# Shaping a nanobody against a RelE/ParE family toxin

The starting design is a 118-residue nanobody (VHH) that sits across a helical face of its target and reaches the edge of a strand. The target is a type II toxin-antitoxin system RelE/ParE family toxin from Acidobacteriota, possibly a single domain of it. Every structure and binding effect described here is computed, not measured.

Target sequence: MAYRVKISARAERDLMEIYEHIRAEESERAKNWYFGLGETILSLHNMPGRCPTAPENRKLRQLLYGNKPNVYRLIFRITRKSSHVDVLHIRHGARSQFRISDIK

Starting design: QVKLEESGGGLVQAGGSLRLSCAASGRTSSIFYMGWFRQTPGKERELVAAIFWSVGVTHYADSVKGRFTISRDNAKSTVYLQMNSLKPEDTAVYYCAARDSDPATWYWGPGTQVTVSS

In silico complex, binder last:
Amino acid sequence: MAYRVKISARAERDLMEIYEHIRAEESERAKNWYFGLGETILSLHNMPGRCPTAPENRKLRQLLYGNKPNVYRLIFRITRKSSHVDVLHIRHGARSQFRISDIK
Amino acid sequence: QVKLEESGGGLVQAGGSLRLSCAASGRTSSIFYMGWFRQTPGKERELVAAIFWSVGVTHYADSVKGRFTISRDNAKSTVYLQMNSLKPEDTAVYYCAARDSDPATWYWGPGTQVTVSS
Repeated sequence: MAYRVKISARAERDLMEIYEHIRAEESERAKNWYFGLGETILSLHNMPGRCPTAPENRKLRQLLYGNKPNVYRLIFRITRKSSHVDVLHIRHGARSQFRISDIK
Repeated sequence: QVKLEESGGGLVQAGGSLRLSCAASGRTSSIFYMGWFRQTPGKERELVAAIFWSVGVTHYADSVKGRFTISRDNAKSTVYLQMNSLKPEDTAVYYCAARDSDPATWYWGPGTQVTVSS
């Protein structure tokens, strides 16, 4: 069953901040990595339940992307009734916790 | 539904240039990125270039880096592929493509032939 993938306003800002942080305009390797991040987000349309729950909140799930030191966590929620995924946050590793206000 | 319309293909001598355009219409609000694929007979479509819609990040196949440039005009919902220093091996049907997130699917244009003669 395919899920619709919805990207929150916060996650869109996270994507922009990551683009700037990795200085993608200066490196083709960084641009390729960023493209892979995009495809990883969209992969959640397929079997998003395969991903483990987030340590911070068992009602949310996470998907990791990248290699050390640039590993990012895609934090998302599955709504089975309407078959959609909300991507709520994209954060660097486990270095900082997200807050519920960050989702809005 | 998203509808894609390409233009700009044709016949050109090696070393020449072409500019492809692709206009998107319909429900475009969930497009994640747009780009160009190309295909020769008997082979699978291969990615040539893509651009993220919201942030403008570009991605290129190794075979076209330095020669092709993808760009967009957000006001017109249009992407462009500037193809310089064309080689005979660039000969293919070029397809505009849009990667939508809601629903997660691909939309394709009808394709435009690019032929590079030696």

Numbering runs sequentially along each chain, without an antibody scheme. The binder's CDR1 residues Phe32 and Tyr33 lie against the helix carrying the target's Phe35, Gly38, Glu39 and Leu42. In CDR2, Ala50, Phe52 and His59 surround the target's Phe35, while Val55 and Val57 reach Met16 and Tyr19 on another helix. CDR3 meets the target's strand at Arg4 and Val5, along with the helical Leu42 and His45.

Each trial modifies the running best, initially this design, and is compared with it.

## Trial 1: p.Tyr33Arg

Is the binder with p.Tyr33Arg weaker or stronger? It is predicted to be weaker, and the running best stands.

In CDR1, Tyr33 packs against the target's Phe35 and hydrogen-bonds to Glu39. Arginine might seem a natural partner for that glutamate, but the variant has no reliable pose to show such a pairing. A flexible, charged chain is probably a poor replacement for a ring that offers both flat packing and a hydroxyl.

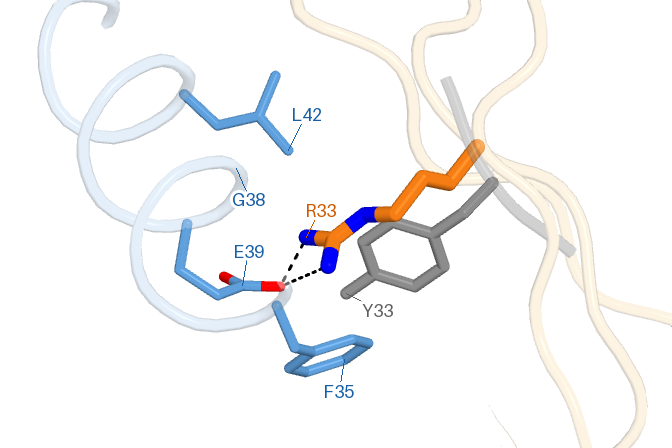
The p.Tyr33Arg site, with the old side chain gray, the new one orange, and the target's Phe35, Gly38, Glu39 and Leu42 blue. In every panel, a dashed line is a polar contact in that particular model; the discussion ignores those that don't recur across predictions.

## Trial 2: p.Phe32Tyr

Is p.Phe32Tyr bad news for binding? Yes, predicted binding suffers, so phenylalanine stays.

CDR1's Phe32 rests on the target's Ile7, Gly38 and Leu42, a nonpolar patch spanning strand and helix. The variant's placement is uncertain, but tyrosine's added hydroxyl may crowd this patch or be buried without a hydrogen-bond partner.

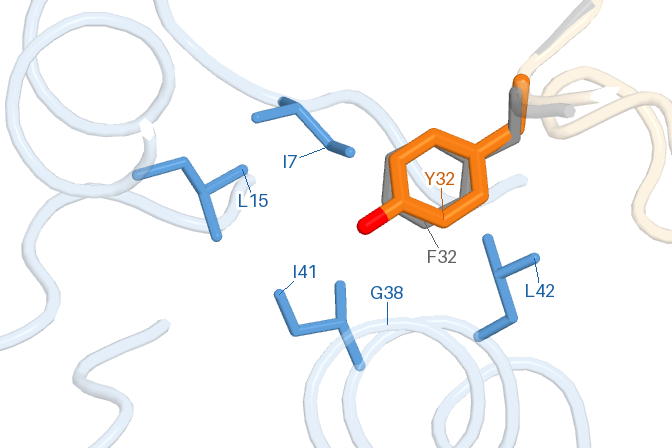
The p.Phe32Tyr substitution beside the target's Ile7, Leu15, Gly38, Ile41 and Leu42.

## Trial 3: p.Phe52Tyr

Is there any binding benefit from p.Phe52Tyr? The prediction shows neither benefit nor harm, and the running best is unchanged.

Phe52 in CDR2 lies against the target's Tyr34, Phe35 and Gly38. Tyrosine preserves the aromatic ring and could plausibly pack the same way, although no dependable pose confirms this.

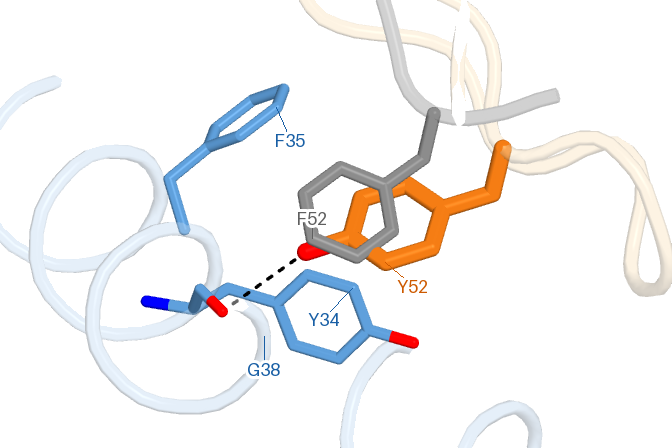
The p.Phe52Tyr substitution near the target's Tyr34, Phe35 and Gly38.

## Trial 4: p.Phe52Ser

With p.Phe52Ser, would you expect a stronger or weaker binder? The prediction is weaker, and Phe52 is retained.

Serine is small and polar, with little surface to lay against the target's Tyr34 and Phe35. Its contacts cannot be assigned with confidence. Since tyrosine is tolerated here and serine is not, the ring seems to be what matters.

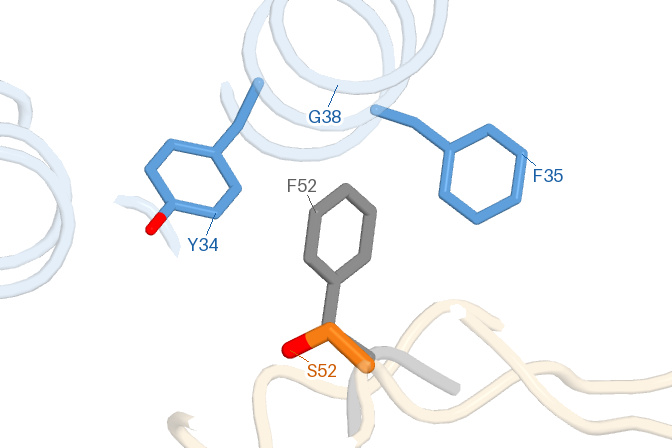
The p.Phe52Ser substitution with the target's Tyr34, Phe35 and Gly38.

## Trial 5: p.Thr58Gly

What is the verdict on p.Thr58Gly: tighter, looser or the same? Predicted binding is about the same, and the substitution is not adopted.

Thr58 in CDR2 only grazes the target's Lys31. The variant's pose is unresolved, but removing such a peripheral side chain presumably gives up little.

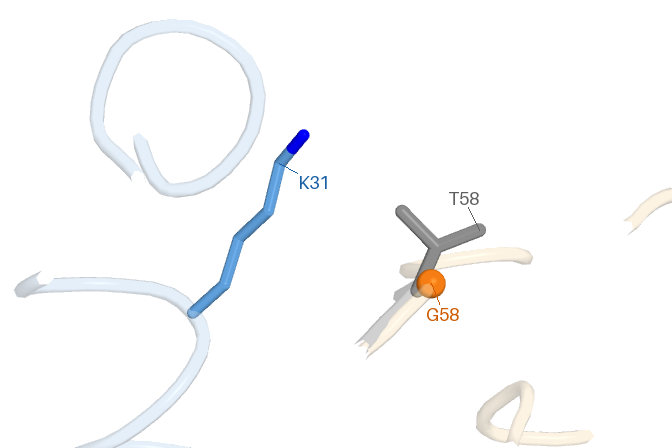
The p.Thr58Gly substitution next to the target's Lys31.

## Trial 6: p.Arg99Asn

Does p.Arg99Asn make the binder weaker or stronger? Weaker, by prediction, so arginine remains.

CDR3's Arg99 packs on the target's Leu42, a reminder that a long charged side chain also offers a hydrocarbon stem. Asparagine is shorter and neutral. It may lose both that reach and an attraction to the target's nearby Glu39, though the variant cannot be placed reliably.

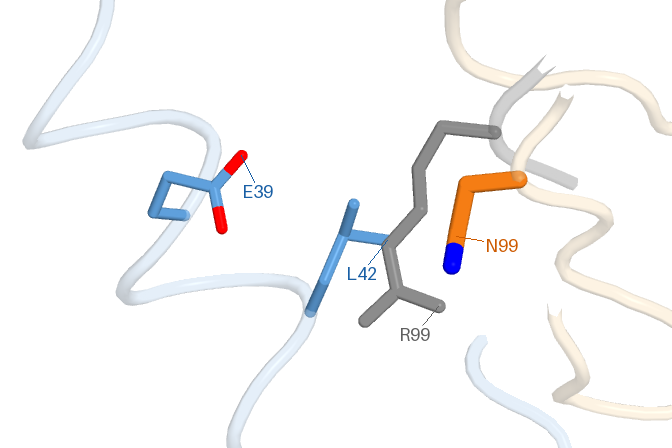
The p.Arg99Asn substitution near the target's Glu39 and Leu42.

## Trial 7: p.Ala50Val

Does p.Ala50Val spell trouble for binding? No, the computed effect is neutral, and the running best keeps alanine.

At this CDR2 position, valine packs on the target's Phe35 just as alanine does, so a modest increase in size appears to fit. Elsewhere, the backbone-to-backbone hydrogen bond between the binder's Ser101 and the target's Val5 disappears, without an evident net cost.

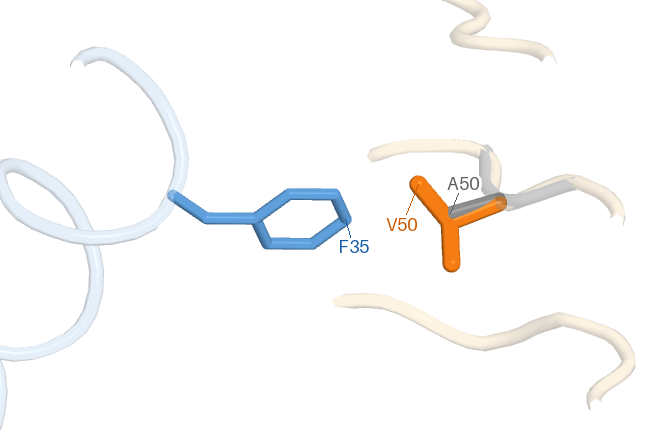
The p.Ala50Val substitution beside the target's Phe35, with the old binder laid onto the new pose.

## Trial 8: p.Tyr33Asp

Does binding gain anything from p.Tyr33Asp? No, it is a predicted liability and is discarded.

Aspartate removes the ring that packs on the target's Phe35 and would put a negative charge near Glu39. No trustworthy pose emerges. With both charges faring worse than tyrosine, loss of the ring and its hydroxyl is the simplest shared explanation.

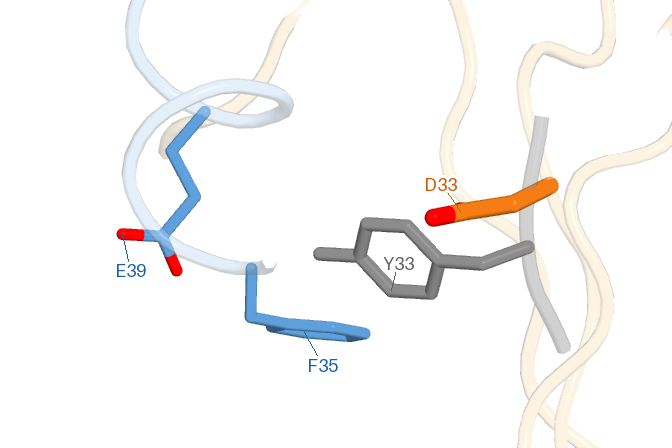
The p.Tyr33Asp substitution with the target's Phe35 and Glu39.

## Trial 9: p.Val57Gly

If p.Val57Gly is made, is the result a stronger or weaker binder? It is predicted to be stronger and becomes the running best.

Val57 in CDR2 packs against the target's Tyr19 and Tyr34, whereas glycine merely brushes Tyr19. The binder's Phe32 also loses its packing on the target's Ile7. These losses do not explain the gain. Perhaps valine's branched side chain restricts how the loop settles.

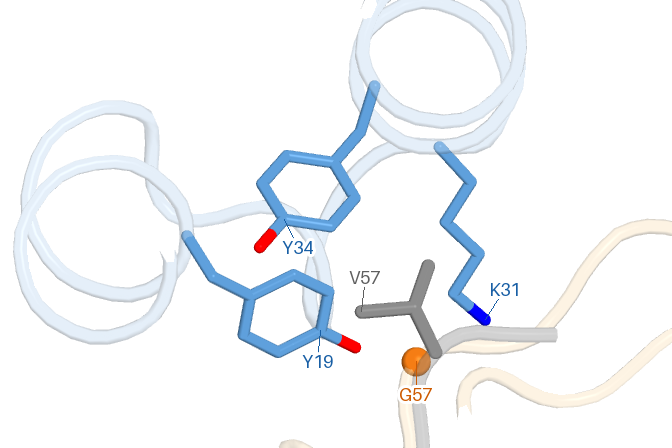
The p.Val57Gly substitution among the target's Tyr19, Lys31 and Tyr34.

## Trial 10: p.Ala50Phe

Is binding tighter, looser or the same with p.Ala50Phe? Far looser in the prediction, so the Gly57 design stands.

Ala50 presents just a methyl group to the target's Phe35. A phenyl ring needs much more room, and the surrounding residues in this design may not allow it. Without a credible pose, crowding remains a guess.

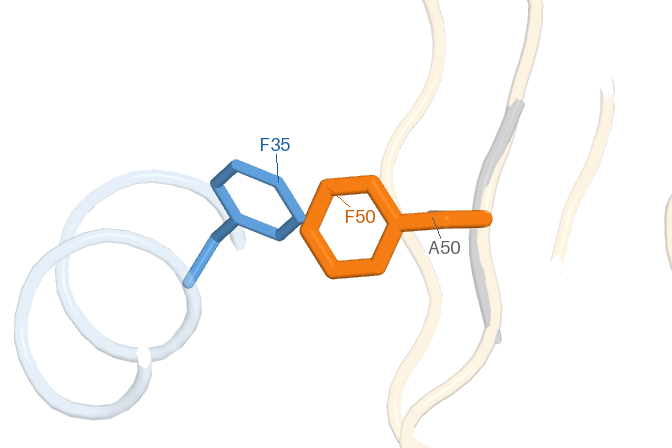
The p.Ala50Phe substitution near the target's Phe35, with the variant laid onto the earlier design's pose.

## Trial 11: p.Ser101Thr

Weaker or stronger: the binder with p.Ser101Thr? It is computed to be weaker, and serine stays.

Ser101 in CDR3 makes a backbone-to-backbone hydrogen bond with Val5 on the target's strand. Threonine keeps the hydroxyl but adds a methyl branch close to the main chain, which might disturb the loop's fit. The variant's position is too uncertain to tell.

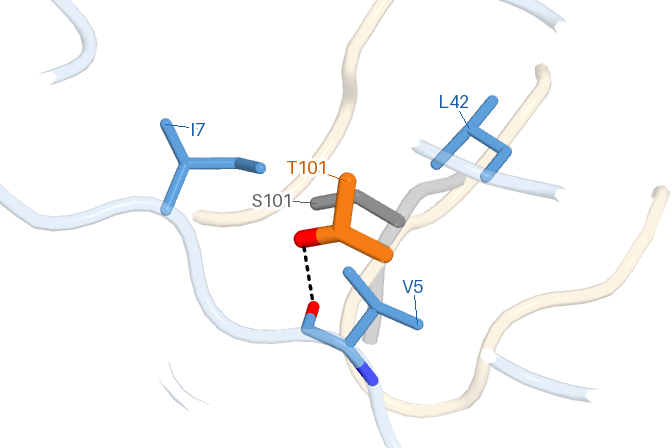
The p.Ser101Thr substitution beside the target's Val5, Ile7 and Leu42.

## Trial 12: p.Pro103Thr

Is p.Pro103Thr bad news for binding? No, it is good news: predicted binding rises, and Thr103 joins Gly57 in the running best.

This CDR3 position makes only light contact, with the target's Arg4 as proline and His45 as threonine. The clearer changes involve its neighbors. Ser101 gains a further hydrogen bond to the backbone of the target's Val5, and Asp102 forms a salt bridge with the target's Lys6. Removing proline's constraint plausibly lets the loop align better with the strand.

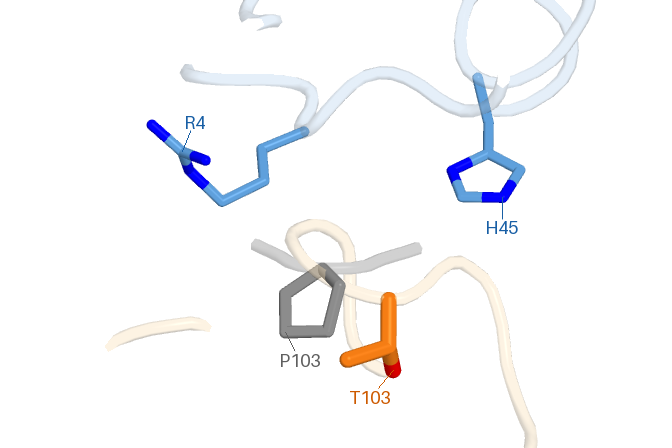
The p.Pro103Thr substitution with the target's Arg4 and His45.

## Trial 13: p.Tyr33Ile/p.Gly57Thr/p.Asp100Leu/p.Ser101Lys

Is any benefit expected from p.Tyr33Ile/p.Gly57Thr/p.Asp100Leu/p.Ser101Lys? None. The set is a large predicted liability, and none of it is carried forward.

Isoleucine cannot reproduce Tyr33's side-chain hydrogen bond to the target's Glu39, nor its flat face against Phe35. Threonine restores a branch at position 57, near the target's Tyr19. Leucine replaces CDR3's Asp100, which has no consistent target contact, and a long, charged lysine replaces the serine bonded to the target's Val5. The variant has no reliable pose, and the loss cannot be assigned to any one substitution.

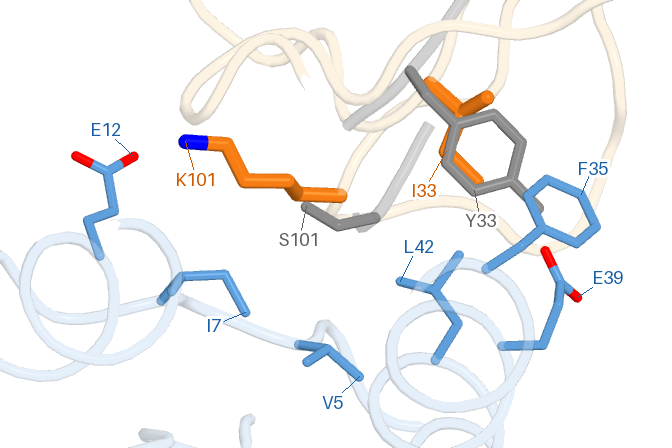
The p.Ser101Lys and p.Tyr33Ile substitutions near the target's Val5, Ile7, Glu12, Phe35, Glu39 and Leu42, with the variant laid onto the earlier design's pose.

## Trial 14: p.Ala50Phe

With Thr103 now present, would you call the p.Ala50Phe binder stronger or weaker? Much weaker by prediction, leaving the running best unchanged.

Ala50 now only skims the target's Phe35, and phenylalanine does no more despite its size. Meanwhile, the binder's Phe52 loses its own packing on that ring. In this setting, the added bulk seems to disrupt a neighbor's contact without replacing it.

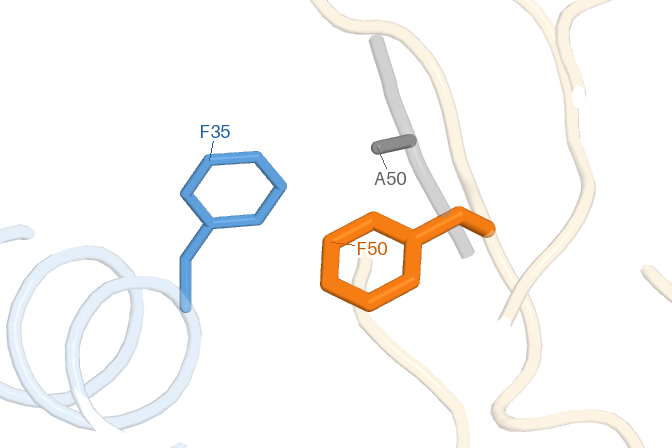
The p.Ala50Phe substitution beside the target's Phe35.

## Trial 15: p.Ala50Phe/p.Val55Ile/p.Gly57Pro/p.Arg99Lys

What is the verdict on p.Ala50Phe/p.Val55Ile/p.Gly57Pro/p.Arg99Lys: tighter, looser or the same? Predicted binding is tighter, and all four enter the running best.

Phe50 now packs properly on the target's Phe35. Position 55 shifts from the target's Leu15, Met16 and Tyr19 as valine to Glu12 and Leu15 as isoleucine. Pro57 lays its nonpolar ring against the target's Met16, Tyr19 and Tyr34, where glycine makes little contact. Lys99 preserves arginine's packing on the target's Leu42 and the salt bridge it has by now formed with Glu39.

Elsewhere, the binder's Ser54 gains a hydrogen bond to the target's Glu12. The binder's Leu47 and His59 stop packing on the target's Phe35 and Asn32, respectively. CDR2 appears to reseat, perhaps making room for a phenylalanine that fares so poorly alone. The credit belongs to the combination.

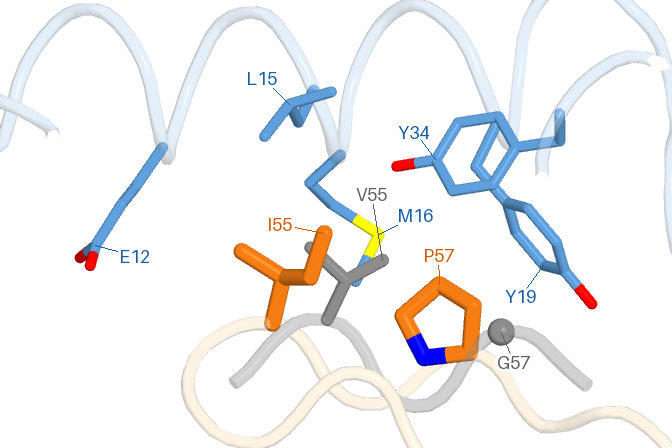
The p.Val55Ile and p.Gly57Pro substitutions against the target's Glu12, Leu15, Met16, Tyr19 and Tyr34.

## Trial 16: p.Ser101Thr

On this running best, does p.Ser101Thr give a weaker or stronger binder? Weaker, in the prediction, so serine is kept.

Threonine retains serine's hydrogen bonding and packing with the target's Val5 and adds packing on Leu42. However, the binder's Asp102 loses its salt bridge to the target's Lys6. The methyl branch may nudge the loop out of its preferred fit, consistent with trial 11.

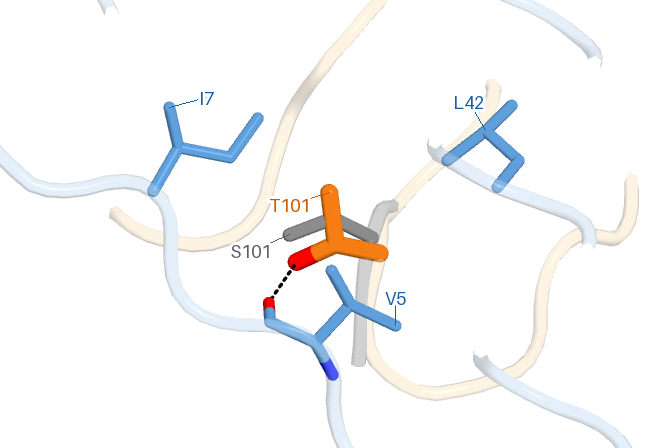
The p.Ser101Thr substitution with the target's Val5, Ile7 and Leu42.

## The final design and what the target favors

The overall best comes from trial 15 and differs from the start by p.Ala50Phe/p.Val55Ile/p.Val57Pro/p.Arg99Lys/p.Pro103Thr. It is predicted to bind far better than the starting design, with a confidently modelled interface.

Final design: QVKLEESGGGLVQAGGSLRLSCAASGRTSSIFYMGWFRQTPGKERELVAFIFWSIGPTHYADSVKGRFTISRDNAKSTVYLQMNSLKPEDTAVYYCAAKDSDTATWYWGPGTQVTVSS

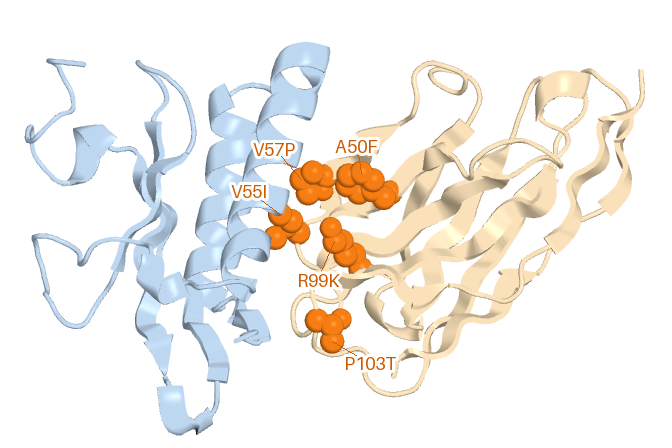
The whole final complex, with the target pale blue, the binder pale orange, and side chains that differ from the start as orange spheres.

On the helical face, the predictions favor aromatic binder residues. Phe32 covers the target's Ile7, Gly38 and Leu42, Tyr33 packs on Phe35 while hydrogen-bonding to Glu39, and a ring at 52 meets Tyr34. The binder's Phe50, Ile55 and Pro57 extend this nonpolar cover across the target's Phe35, Leu15, Met16 and Tyr19, though they are supported only as a set with Lys99.

Around that core, the predictions favor matched polar partners. A long, positive side chain at binder position 99 serves the target's Glu39 and Leu42, while the binder's Ser54 and framework Lys65 pair with the target's Glu12 and Glu28. In CDR3, a small Ser101 bonds to the backbone of the target's Val5, Asp102 pairs with Lys6, and Thr103 offers its backbone to His45.

The predictions argue against a hydroxyl on the binder's ring at 32, charge at 33, small polar residues at 52 or 99, a branch at 101, and phenylalanine at 50 without its accompanying substitutions.